# Nanobody replacements at a helical site on a LuxR-type protein

An arginine flanked by acidic side chains sat at the centre of the site, on a helix of an HTH luxR-type domain-containing protein from Alphaproteobacteria. The binder was a nanobody (VHH) of 124 residues.

Target sequence: MKAHPSLPAASSTPALEALTDRQRECLQLAATGLTSSGIGERLGLSPRTVDEHLMTACSVLGVRTRIQAVACLAVAARRADEPRSFLP

Starting binder: QVQLVESGGGLVQAGGSLRLSCAASGFTIRLFNMAWFRRAPGKEREFVAAIRWTGGRTYYTDSVKGRFTISRDHAKNTVSLQMNSLRPEDTAVYYCARLGGGGLRRAEENVQYWGQGTRVTVSA

The two are predicted to dock like this:
Amino acid sequence: MKAHPSLPAASSTPALEALTDRQRECLQLAATGLTSSGIGERLGLSPRTVDEHLMTACSVLGVRTRIQAVACLAVAARRADEPRSFLP
Amino acid sequence: QVQLVESGGGLVQAGGSLRLSCAASGFTIRLFNMAWFRRAPGKEREFVAAIRWTGGRTYYTDSVKGRFTISRDHAKNTVSLQMNSLRPEDTAVYYCARLGGGGLRRAEENVQYWGQGTRVTVSA
Repeated sequence: MKAHPSLPAASSTPALEALTDRQRECLQLAATGLTSSGIGERLGLSPRTVDEHLMTACSVLGVRTRIQAVACLAVAARRADEPRSFLP
Repeated sequence: QVQLVESGGGLVQAGGSLRLSCAASGFTIRLFNMAWFRRAPGKEREFVAAIRWTGGRTYYTDSVKGRFTISRDHAKNTVSLQMNSLRPEDTAVYYCARLGGGGLRRAEENVQYWGQGTRVTVSA
């Protein structure tokens, strides 16, 4: 399989706004390095439910991995008035 | 546990200014559409201002455009409402709100969490 280096168009506003509140929360916590178990402890969800949210979030954003999904969210949440660091 | 705590209300003369603040805990405001609503005596709660989580675009009810400014501070996890050129008809309890869903929808039925409210009284 040939490598495809570009990020998907999933950073578009319509795709990002199709994420549910739980999907965004799970992605934000994944970005901080938490496992599905750690995310579940923070949100009161089983690790399996967290995995399902993250998998569905990847599908909504049109990406294959949760790292790619996290990157899409980080780009979308950045503002001119935000510190120049990436989202956690 | 999600909490929204408003502050900054008080008594002010017409033409004056107030800045309301909303401290959010239990979630990051970066990821949610946030809004202010108000309830004047004897009236239903009405939309005042909102800020989208994507792109930070702001929206205002017509009666406050040019006078009120909604803003957020991601580091402090706060949403603010700067209210200038206040009028007696701005007298109300002001509520900070977290809106559900990824797209901004301003109606009260889309509010997931309300603050307790802060009272603003504008005397003639």

All structures and binding effects here came from computation, and none was measured. Numbering ran sequentially along each chain, without an antibody scheme.

That arginine, target R24, hydrogen-bonded to the backbone of binder L31 in CDR1 and lay against binder W53 in CDR2. Nearby, target E17 formed a salt bridge with binder R52, and target D21 hydrogen-bonded to CDR3. Each trial was built on and compared with the reference, meaning the best design so far.

## Trial 1: Position 31

The replacement was L to Y at position 31 in CDR1, where leucine rested against target R24, Q28 and L73. With tyrosine in place, predicted binding stayed about level, and the reference was unchanged.

Binder Y31 kept the backbone hydrogen bond to target R24 and lay against Q28, L73 and A77. The patch apparently had room for a ring but offered no advantage for it.

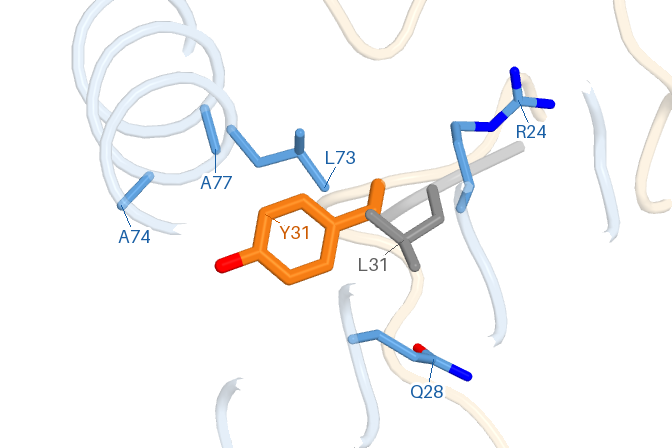
L to Y at position 31, with the old side chain gray, the new one orange, and target R24, Q28, L73 and A77 blue. Only one of the repeated predictions is pictured each time, with dashes for its possible hydrogen bonds; the discussion ignores those that don't recur across predictions.

## Trial 2: Position 98

R to N at position 98 shortened a CDR3 side chain that only grazed target E25. Given this replacement, the binder was expected to bind worse, so arginine stayed.

The variant could not be placed reliably on the target. Losing a long, positive side chain near an acid may have weakened an attraction that needs no close contact.

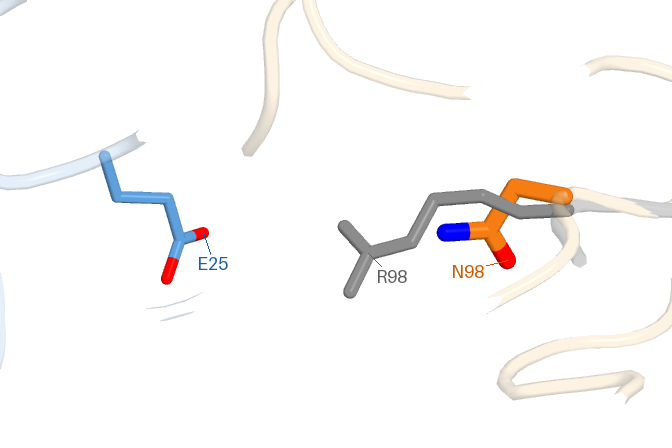
R to N at position 98, laid onto the earlier pose beside target E25.

## Trial 3: Position 112

Q to R at position 112 changed a CDR3 residue that hydrogen-bonded to target D21. The variant was a keeper, predicted to bind better, and became the reference.

Binder R112 made only marginal contact with target D21, so direct contacts did not explain the gain. Added positive charge near target D21 and E25 was a plausible cause.

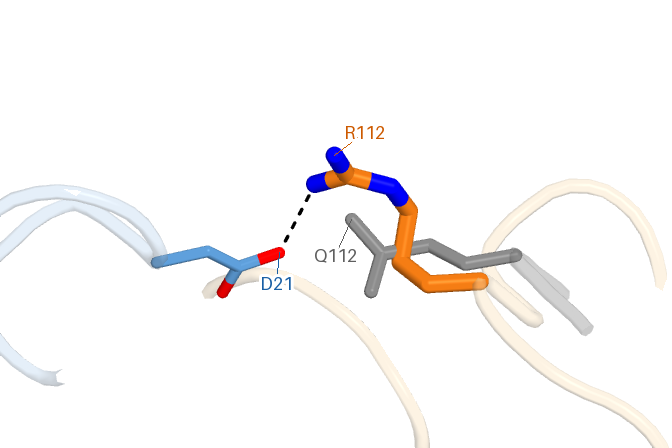
Q to R at position 112, with target D21.

## Trial 4: Positions 29 and 54

I to L at position 29 in CDR1 came with T to V at position 54 in CDR2. Binder I29 had no stable target contact, while T54 touched target L16 and hydrogen-bonded to E17. With both in place, predicted binding rose, and both were carried forward.

Binder V54 nestled against target T13, L16 and E17, while binder L29 still made no lasting contact. Valine has a methyl where threonine has a hydroxyl, which may have suited this partly nonpolar surface, though neither replacement was tested alone.

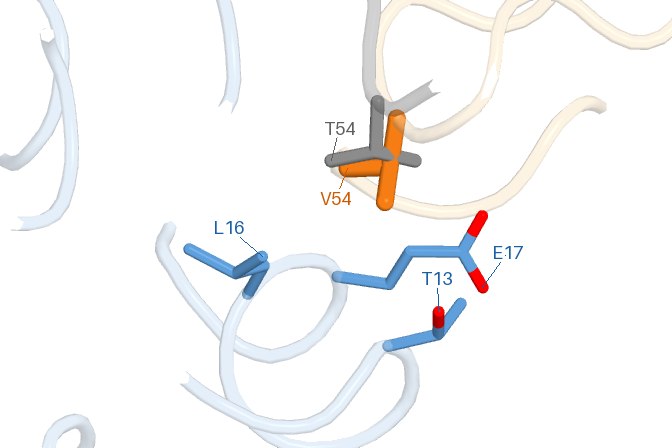
T to V at position 54, with target T13, L16 and E17.

## Trial 5: Positions 30 and 31

CDR1 received R to S at position 30 and L to G at position 31. Arginine had leaned on target A77, and leucine on target L73 with its backbone bonded to R24. Given this pair, the binder was expected to bind far worse, and the reference stood.

No dependable pose emerged. Such small residues probably stripped away nonpolar contact, and glycine may also have loosened the loop.

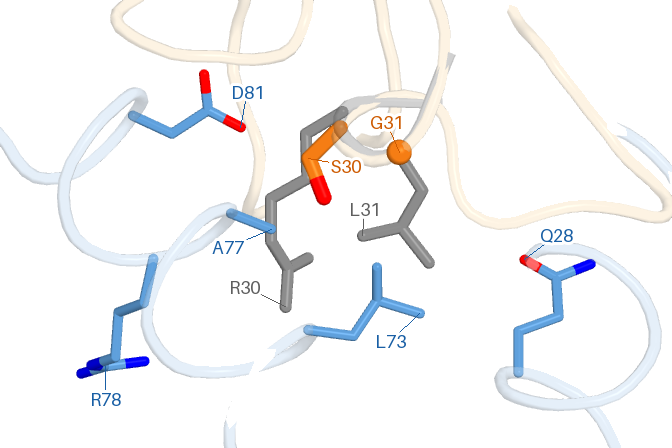
R to S at position 30 and L to G at position 31, laid onto the earlier pose near target Q28, L73 and A77.

## Trial 6: Positions 54 and 100

V to S at position 54 was paired with G to W at position 100 in CDR3. Valine had covered target T13, L16 and E17, while glycine skimmed target D21. The variant was dropped, predicted to bind far worse.

Its placement was uncertain. Serine may have given up valine's packing, or tryptophan may have crowded CDR3 against the target.

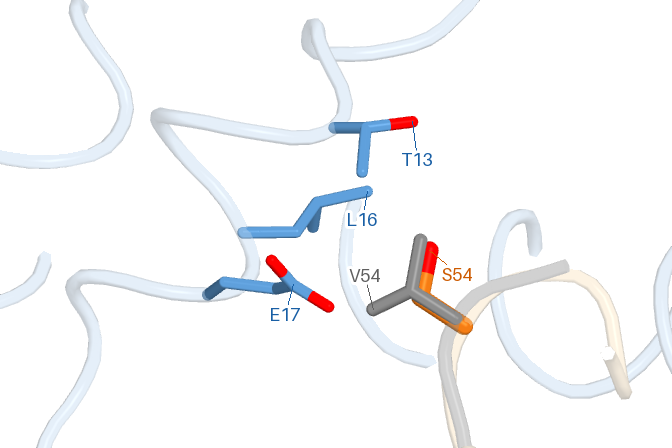
V to S at position 54, laid onto the earlier pose with target T13, L16 and E17.

## Trial 7: Position 55

G to L at position 55 added a side chain where CDR2 had just brushed target A80. With leucine in place, predicted binding fell, and the reference kept glycine.

Binder L55 scarcely reached target T13, although binder F32 gained contact with target Q28. In this pose, leucine perhaps buried too little surface to repay the loss of glycine's backbone freedom.

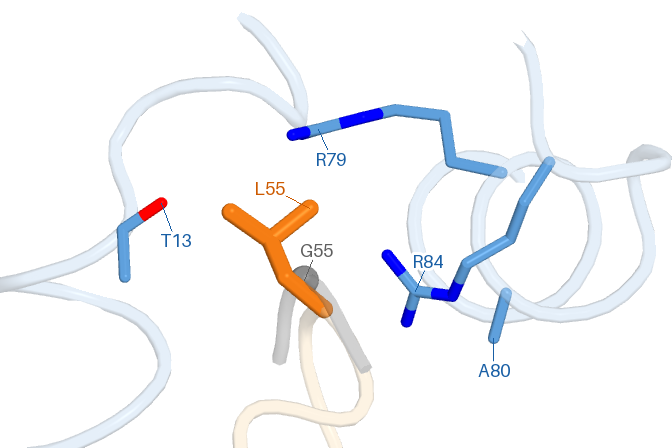
G to L at position 55, with target T13, R79, A80 and R84.

## Trial 8: Positions 30, 102, 103 and 112

This trial combined R to Y at position 30, G to N at positions 102 and 103, and R to E at position 112. Binder R30 touched target A77, both CDR3 glycines grazed target E17, and binder R112 by now formed a salt bridge with target D21. Given this set, the binder was expected to bind far worse, and none was kept.

No reliable pose was found. Placing glutamate beside target D21 suggested charge repulsion, but the other replacements could have contributed.

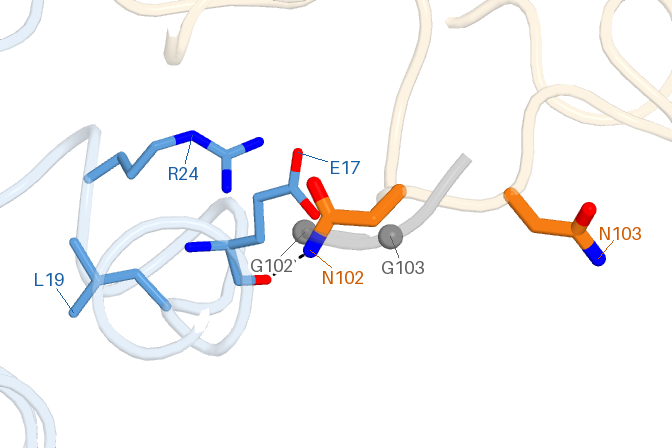
G to N at positions 102 and 103, with target E17, L19 and R24.

## Trial 9: Position 101

G to P at position 101 altered a CDR3 residue whose backbone hydrogen-bonded to target D21 and R24. The variant was discarded, with far worse predicted binding.

The complex could not be modelled with confidence. Proline lacks an amide hydrogen and restricts backbone angles, so it probably disrupted the loop's shape at this point.

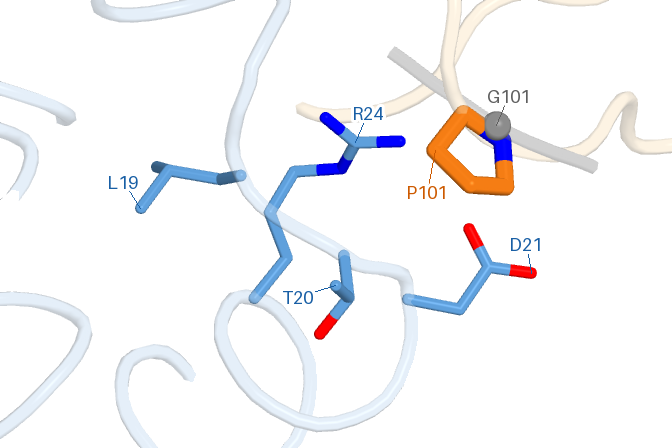
G to P at position 101, with target L19, T20, D21 and R24.

## Trial 10: Positions 28, 55, 102 and 110

The replacements were T to I at position 28, G to L at position 55, G to P at position 102 and N to E at position 110. Binder T28 in CDR1 hydrogen-bonded to target Q28 through both backbone and side chain. Binder G55 grazed target A80, binder G102 skimmed target E17, L19 and R24, and binder N110 in CDR3 had no stable contact. With these in place, predicted binding rose sharply, and the variant became the reference.

The pose shifted. Binder L55 lay against target T13 and E82, with a hydrogen bond from its backbone to that of E82. Binder R30 gained hydrogen bonds to the backbone of target A76, A77 and R79. Binder I28 kept only its backbone bond, G101 lost its bonds, and P102 and E110 made no lasting contact.

Leucine at position 55 had been unfavorable alone, so its fit apparently depended on its companions. Proline may have reshaped CDR3 and helped reseat the binder, but no single replacement could be credited.

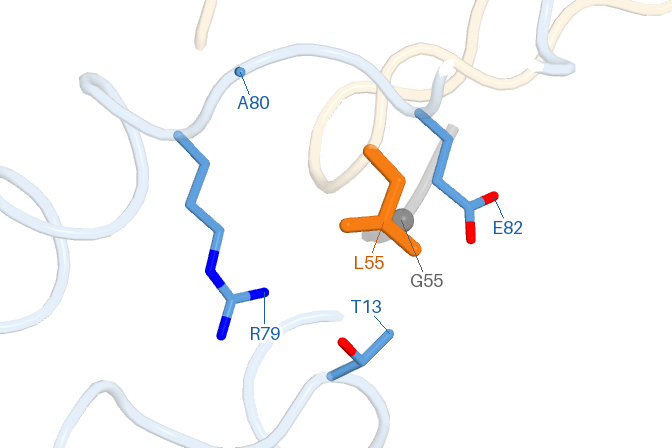
G to L at position 55, with target T13, R79, A80 and E82.

## Trial 11: Position 113

Y to R at position 113 changed a CDR3 residue lightly touching target R22 and E25. Given arginine there, the binder was expected to bind far worse, so tyrosine stayed.

Binder R113 hardly reached target E25, and the pose moved. Binder R30 gained contact with target A80 but lost its bond to R79, and binder L55 lost its backbone bond to target E82. Tyrosine may have supported the binding orientation, or target R22 may have repelled the added charge.

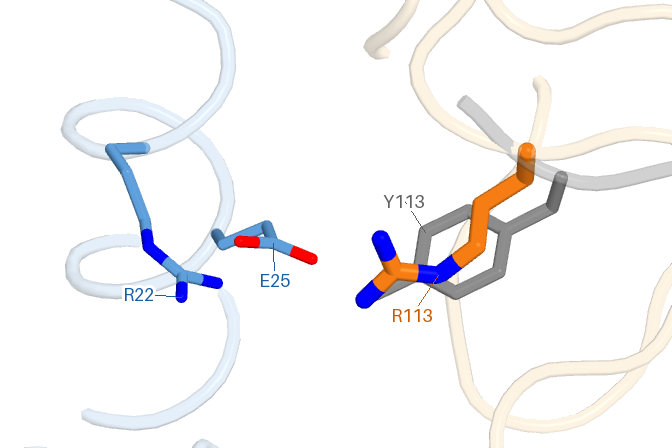
Y to R at position 113, with target R22 and E25.

## Trial 12: Positions 27 and 31

CDR1 received F to V at position 27 and L to K at position 31. Phenylalanine had brushed target Q28, while leucine sat against target L73 and A77. The variant was dropped, predicted to bind far worse.

It had no trustworthy pose. Lysine probably suited the nonpolar patch poorly, especially beside target R24, and losing phenylalanine may have unsettled CDR1.

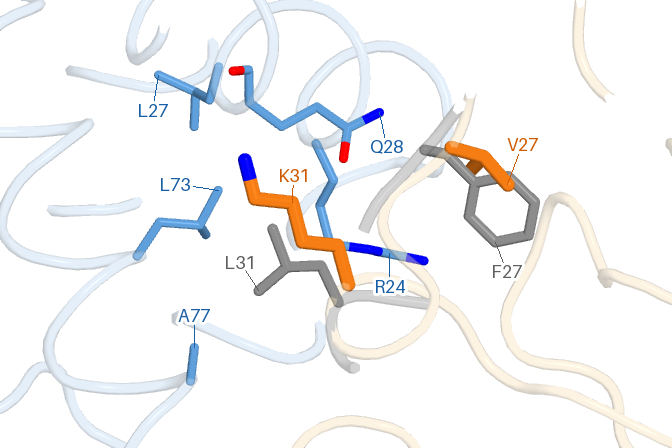
F to V at position 27 and L to K at position 31, laid onto the earlier pose with target R24, Q28, L73 and A77.

## Trial 13: Position 56

G to N at position 56 changed a CDR2 residue in faint contact with target D81. With asparagine in place, predicted binding fell, and glycine was retained.

Binder N56 hydrogen-bonded to target D81 and the backbone of A80. Binder R30 gained a salt bridge to target D81 but lost its bonds to A76 and R79, and binder L31 left target L73. The new polar contacts seemed worth less than those they displaced.

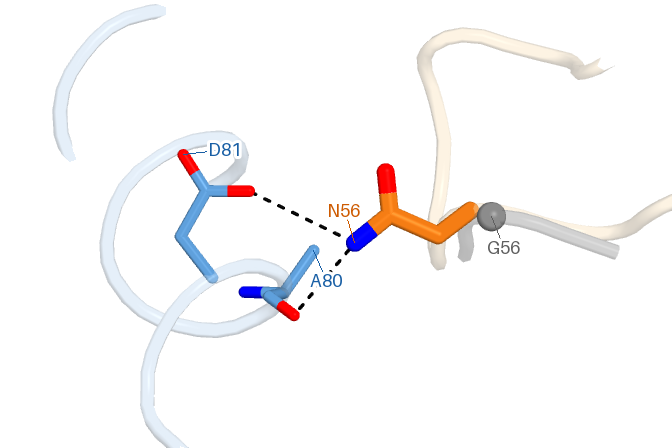
G to N at position 56, with target A80 and D81.

## Trial 14: Positions 31, 52, 57 and 112

This trial combined L to I at position 31, R to Y at position 52, and R to K at positions 57 and 112. Leucine touched target L73 and A77. Salt bridges joined binder R52 to target E17, binder R57 in CDR2 to target E82, and binder R112 to target D21 and E25. Given this set, the binder was expected to bind far worse, and the reference stood.

Binder I31 preserved leucine's contacts, but none of the other new residues held a salt bridge, and binder L55 lost its backbone bond. Those losses probably outweighed a new bridge from binder R30 to target D81. Lysine retained the charge but may have lacked arginine's reach.

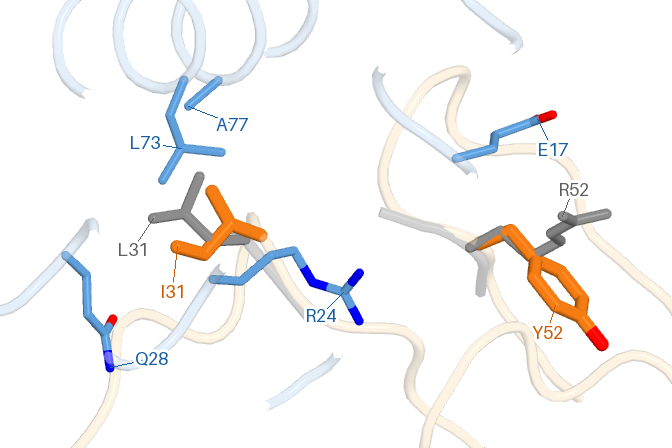
L to I at position 31 and R to Y at position 52, with target E17, R24, Q28, L73 and A77.

## Trial 15: Position 106

R to Y at position 106 changed a CDR3 residue with no persistent target contact. The variant was a keeper, predicted to bind better, and became the reference.

Binder Y106 made no stable contact either. Elsewhere, binder R57 settled against target E82, and binder L31 lost contact with target A77. These changes did not clearly explain the gain, which may have come indirectly through loop shape.

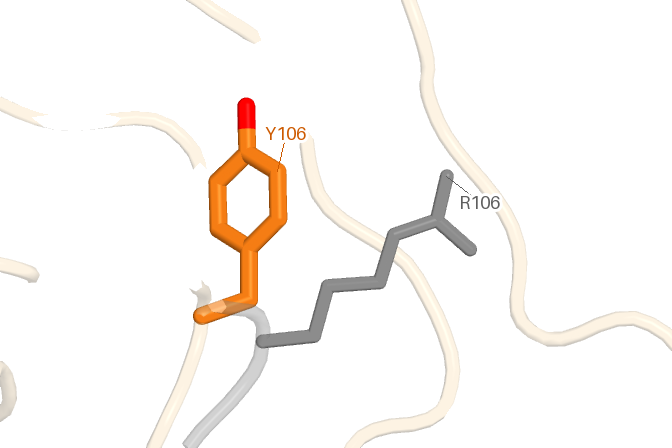
R to Y at position 106, with no target residue near enough to draw.

## Trial 16: Positions 52, 56, 98 and 112

The replacements were R to F at position 52, G to L at position 56, R to Y at position 98 and R to T at position 112. Binder R52 paired with target E17, and binder G56 grazed target D81. Binder R98 and R112 both now bridged to target D21 and E25. With these replacements in place, predicted binding fell steeply, and none was kept.

The binder's position was unresolved. Removing so much positive charge opposite the acidic surface was the likeliest cause, though individual effects could not be separated.

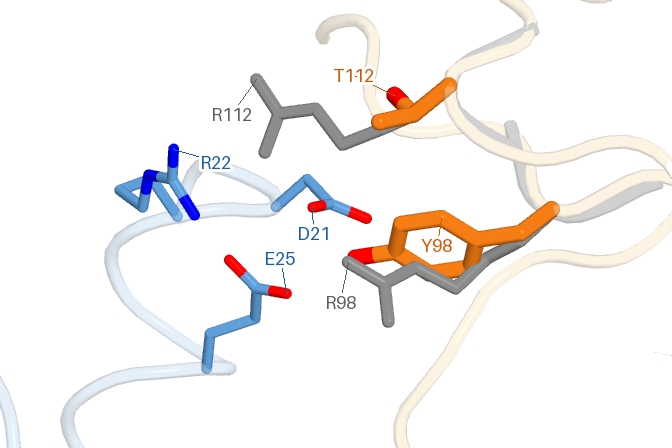
R to Y at position 98 and R to T at position 112, laid onto the earlier pose with target D21, R22 and E25.

## Trial 17: Positions 27, 55, 112 and 113

F to V at position 27 came with L to K at position 55, R to Q at position 112 and Y to N at position 113. Binder F27 and Y113 lightly touched target Q28 and E25, respectively. Binder L55 lay against target T13 and E82, and binder R112 bridged to target D21 and E25. Given this set, the binder was expected to bind far worse, and the reference was unchanged.

No convincing pose appeared. Glutamine at position 112 reversed the favorable replacement of trial 3 and probably contributed, while losing the aromatic residues may have weakened loop support.

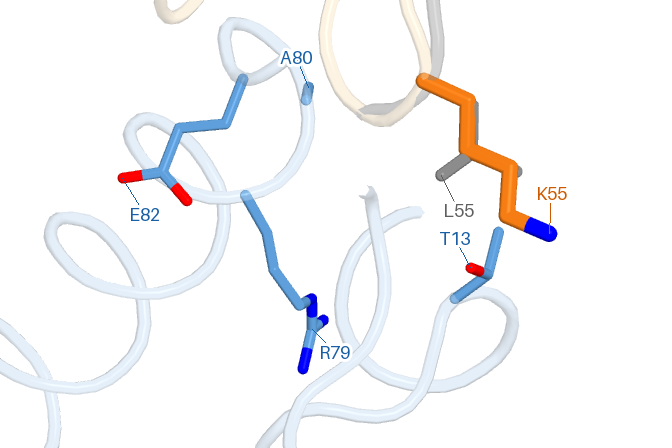
L to K at position 55, with target T13, R79, A80 and E82.

## Trial 18: Position 32

F to I at position 32 changed a CDR1 residue whose ring lay across target D21, R24, E25 and Q28. The variant was dropped, predicted to bind far worse.

It could not be positioned with confidence. A flat ring can cover the carbon portions of several polar side chains, which the smaller, branched isoleucine probably could not do.

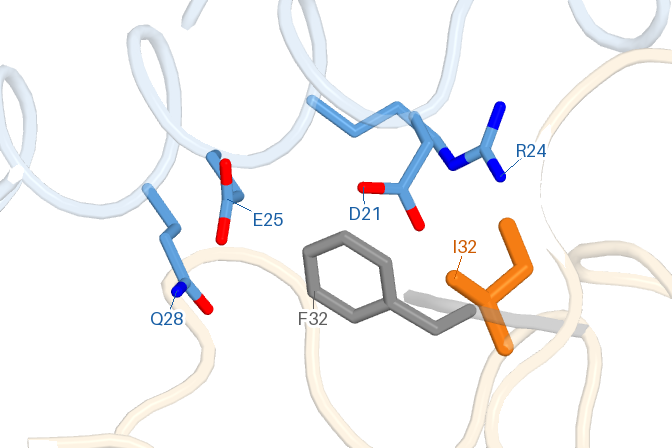
F to I at position 32, laid onto the earlier pose with target D21, R24, E25 and Q28.

## The resulting design

The best design was the reference set in trial 15. It carried I28, L29, V54, L55, P102, Y106, E110 and R112 as its replacements. Its interface was modelled with confidence, and it was predicted to bind far better than the start.

Final sequence: QVQLVESGGGLVQAGGSLRLSCAASGFILRLFNMAWFRRAPGKEREFVAAIRWVLGRTYYTDSVKGRFTISRDHAKNTVSLQMNSLRPEDTAVYYCARLGGPGLRYAEEEVRYWGQGTRVTVSA

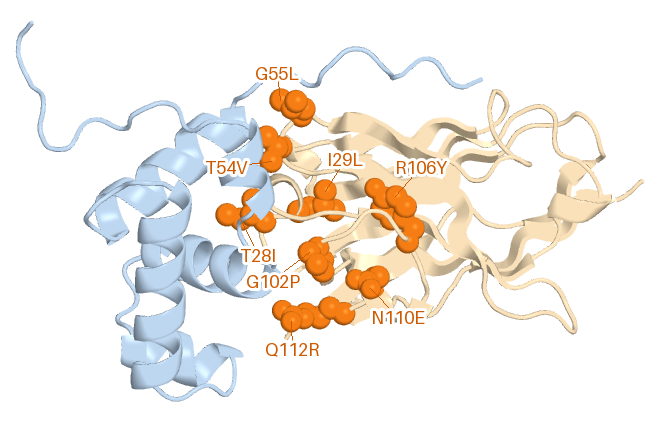
The whole final complex, with the target pale blue, the binder pale orange, and side chains that differ from the start as orange spheres.

## What this target wanted from a binder

The predictions favored arginines facing the target's acids: binder R52 at target E17, binder R98 and R112 at target D21 and E25, binder R57 at target E82, and framework R72 at target D81. Single replacements supported this only at positions 98 and 112. Binder R30 served differently, hydrogen-bonding to the target backbone around A77.

They also favored nonpolar packing between these charges. That meant an aromatic ring at binder position 32, leucine or tyrosine at 31, valine at 54, and leucine at 55 only alongside its trial 10 companions. Binder W53 covered target L16, R24, L73 and A76 but was never varied.

The predictions argued against proline at binder position 101, asparagine at 56 or 98, isoleucine at 32 and arginine at 113. Less directly, the combined trials argued against shrinking or charging the nonpolar contacts, and against exchanging the bridging arginines for neutral or acidic residues, or even for lysine.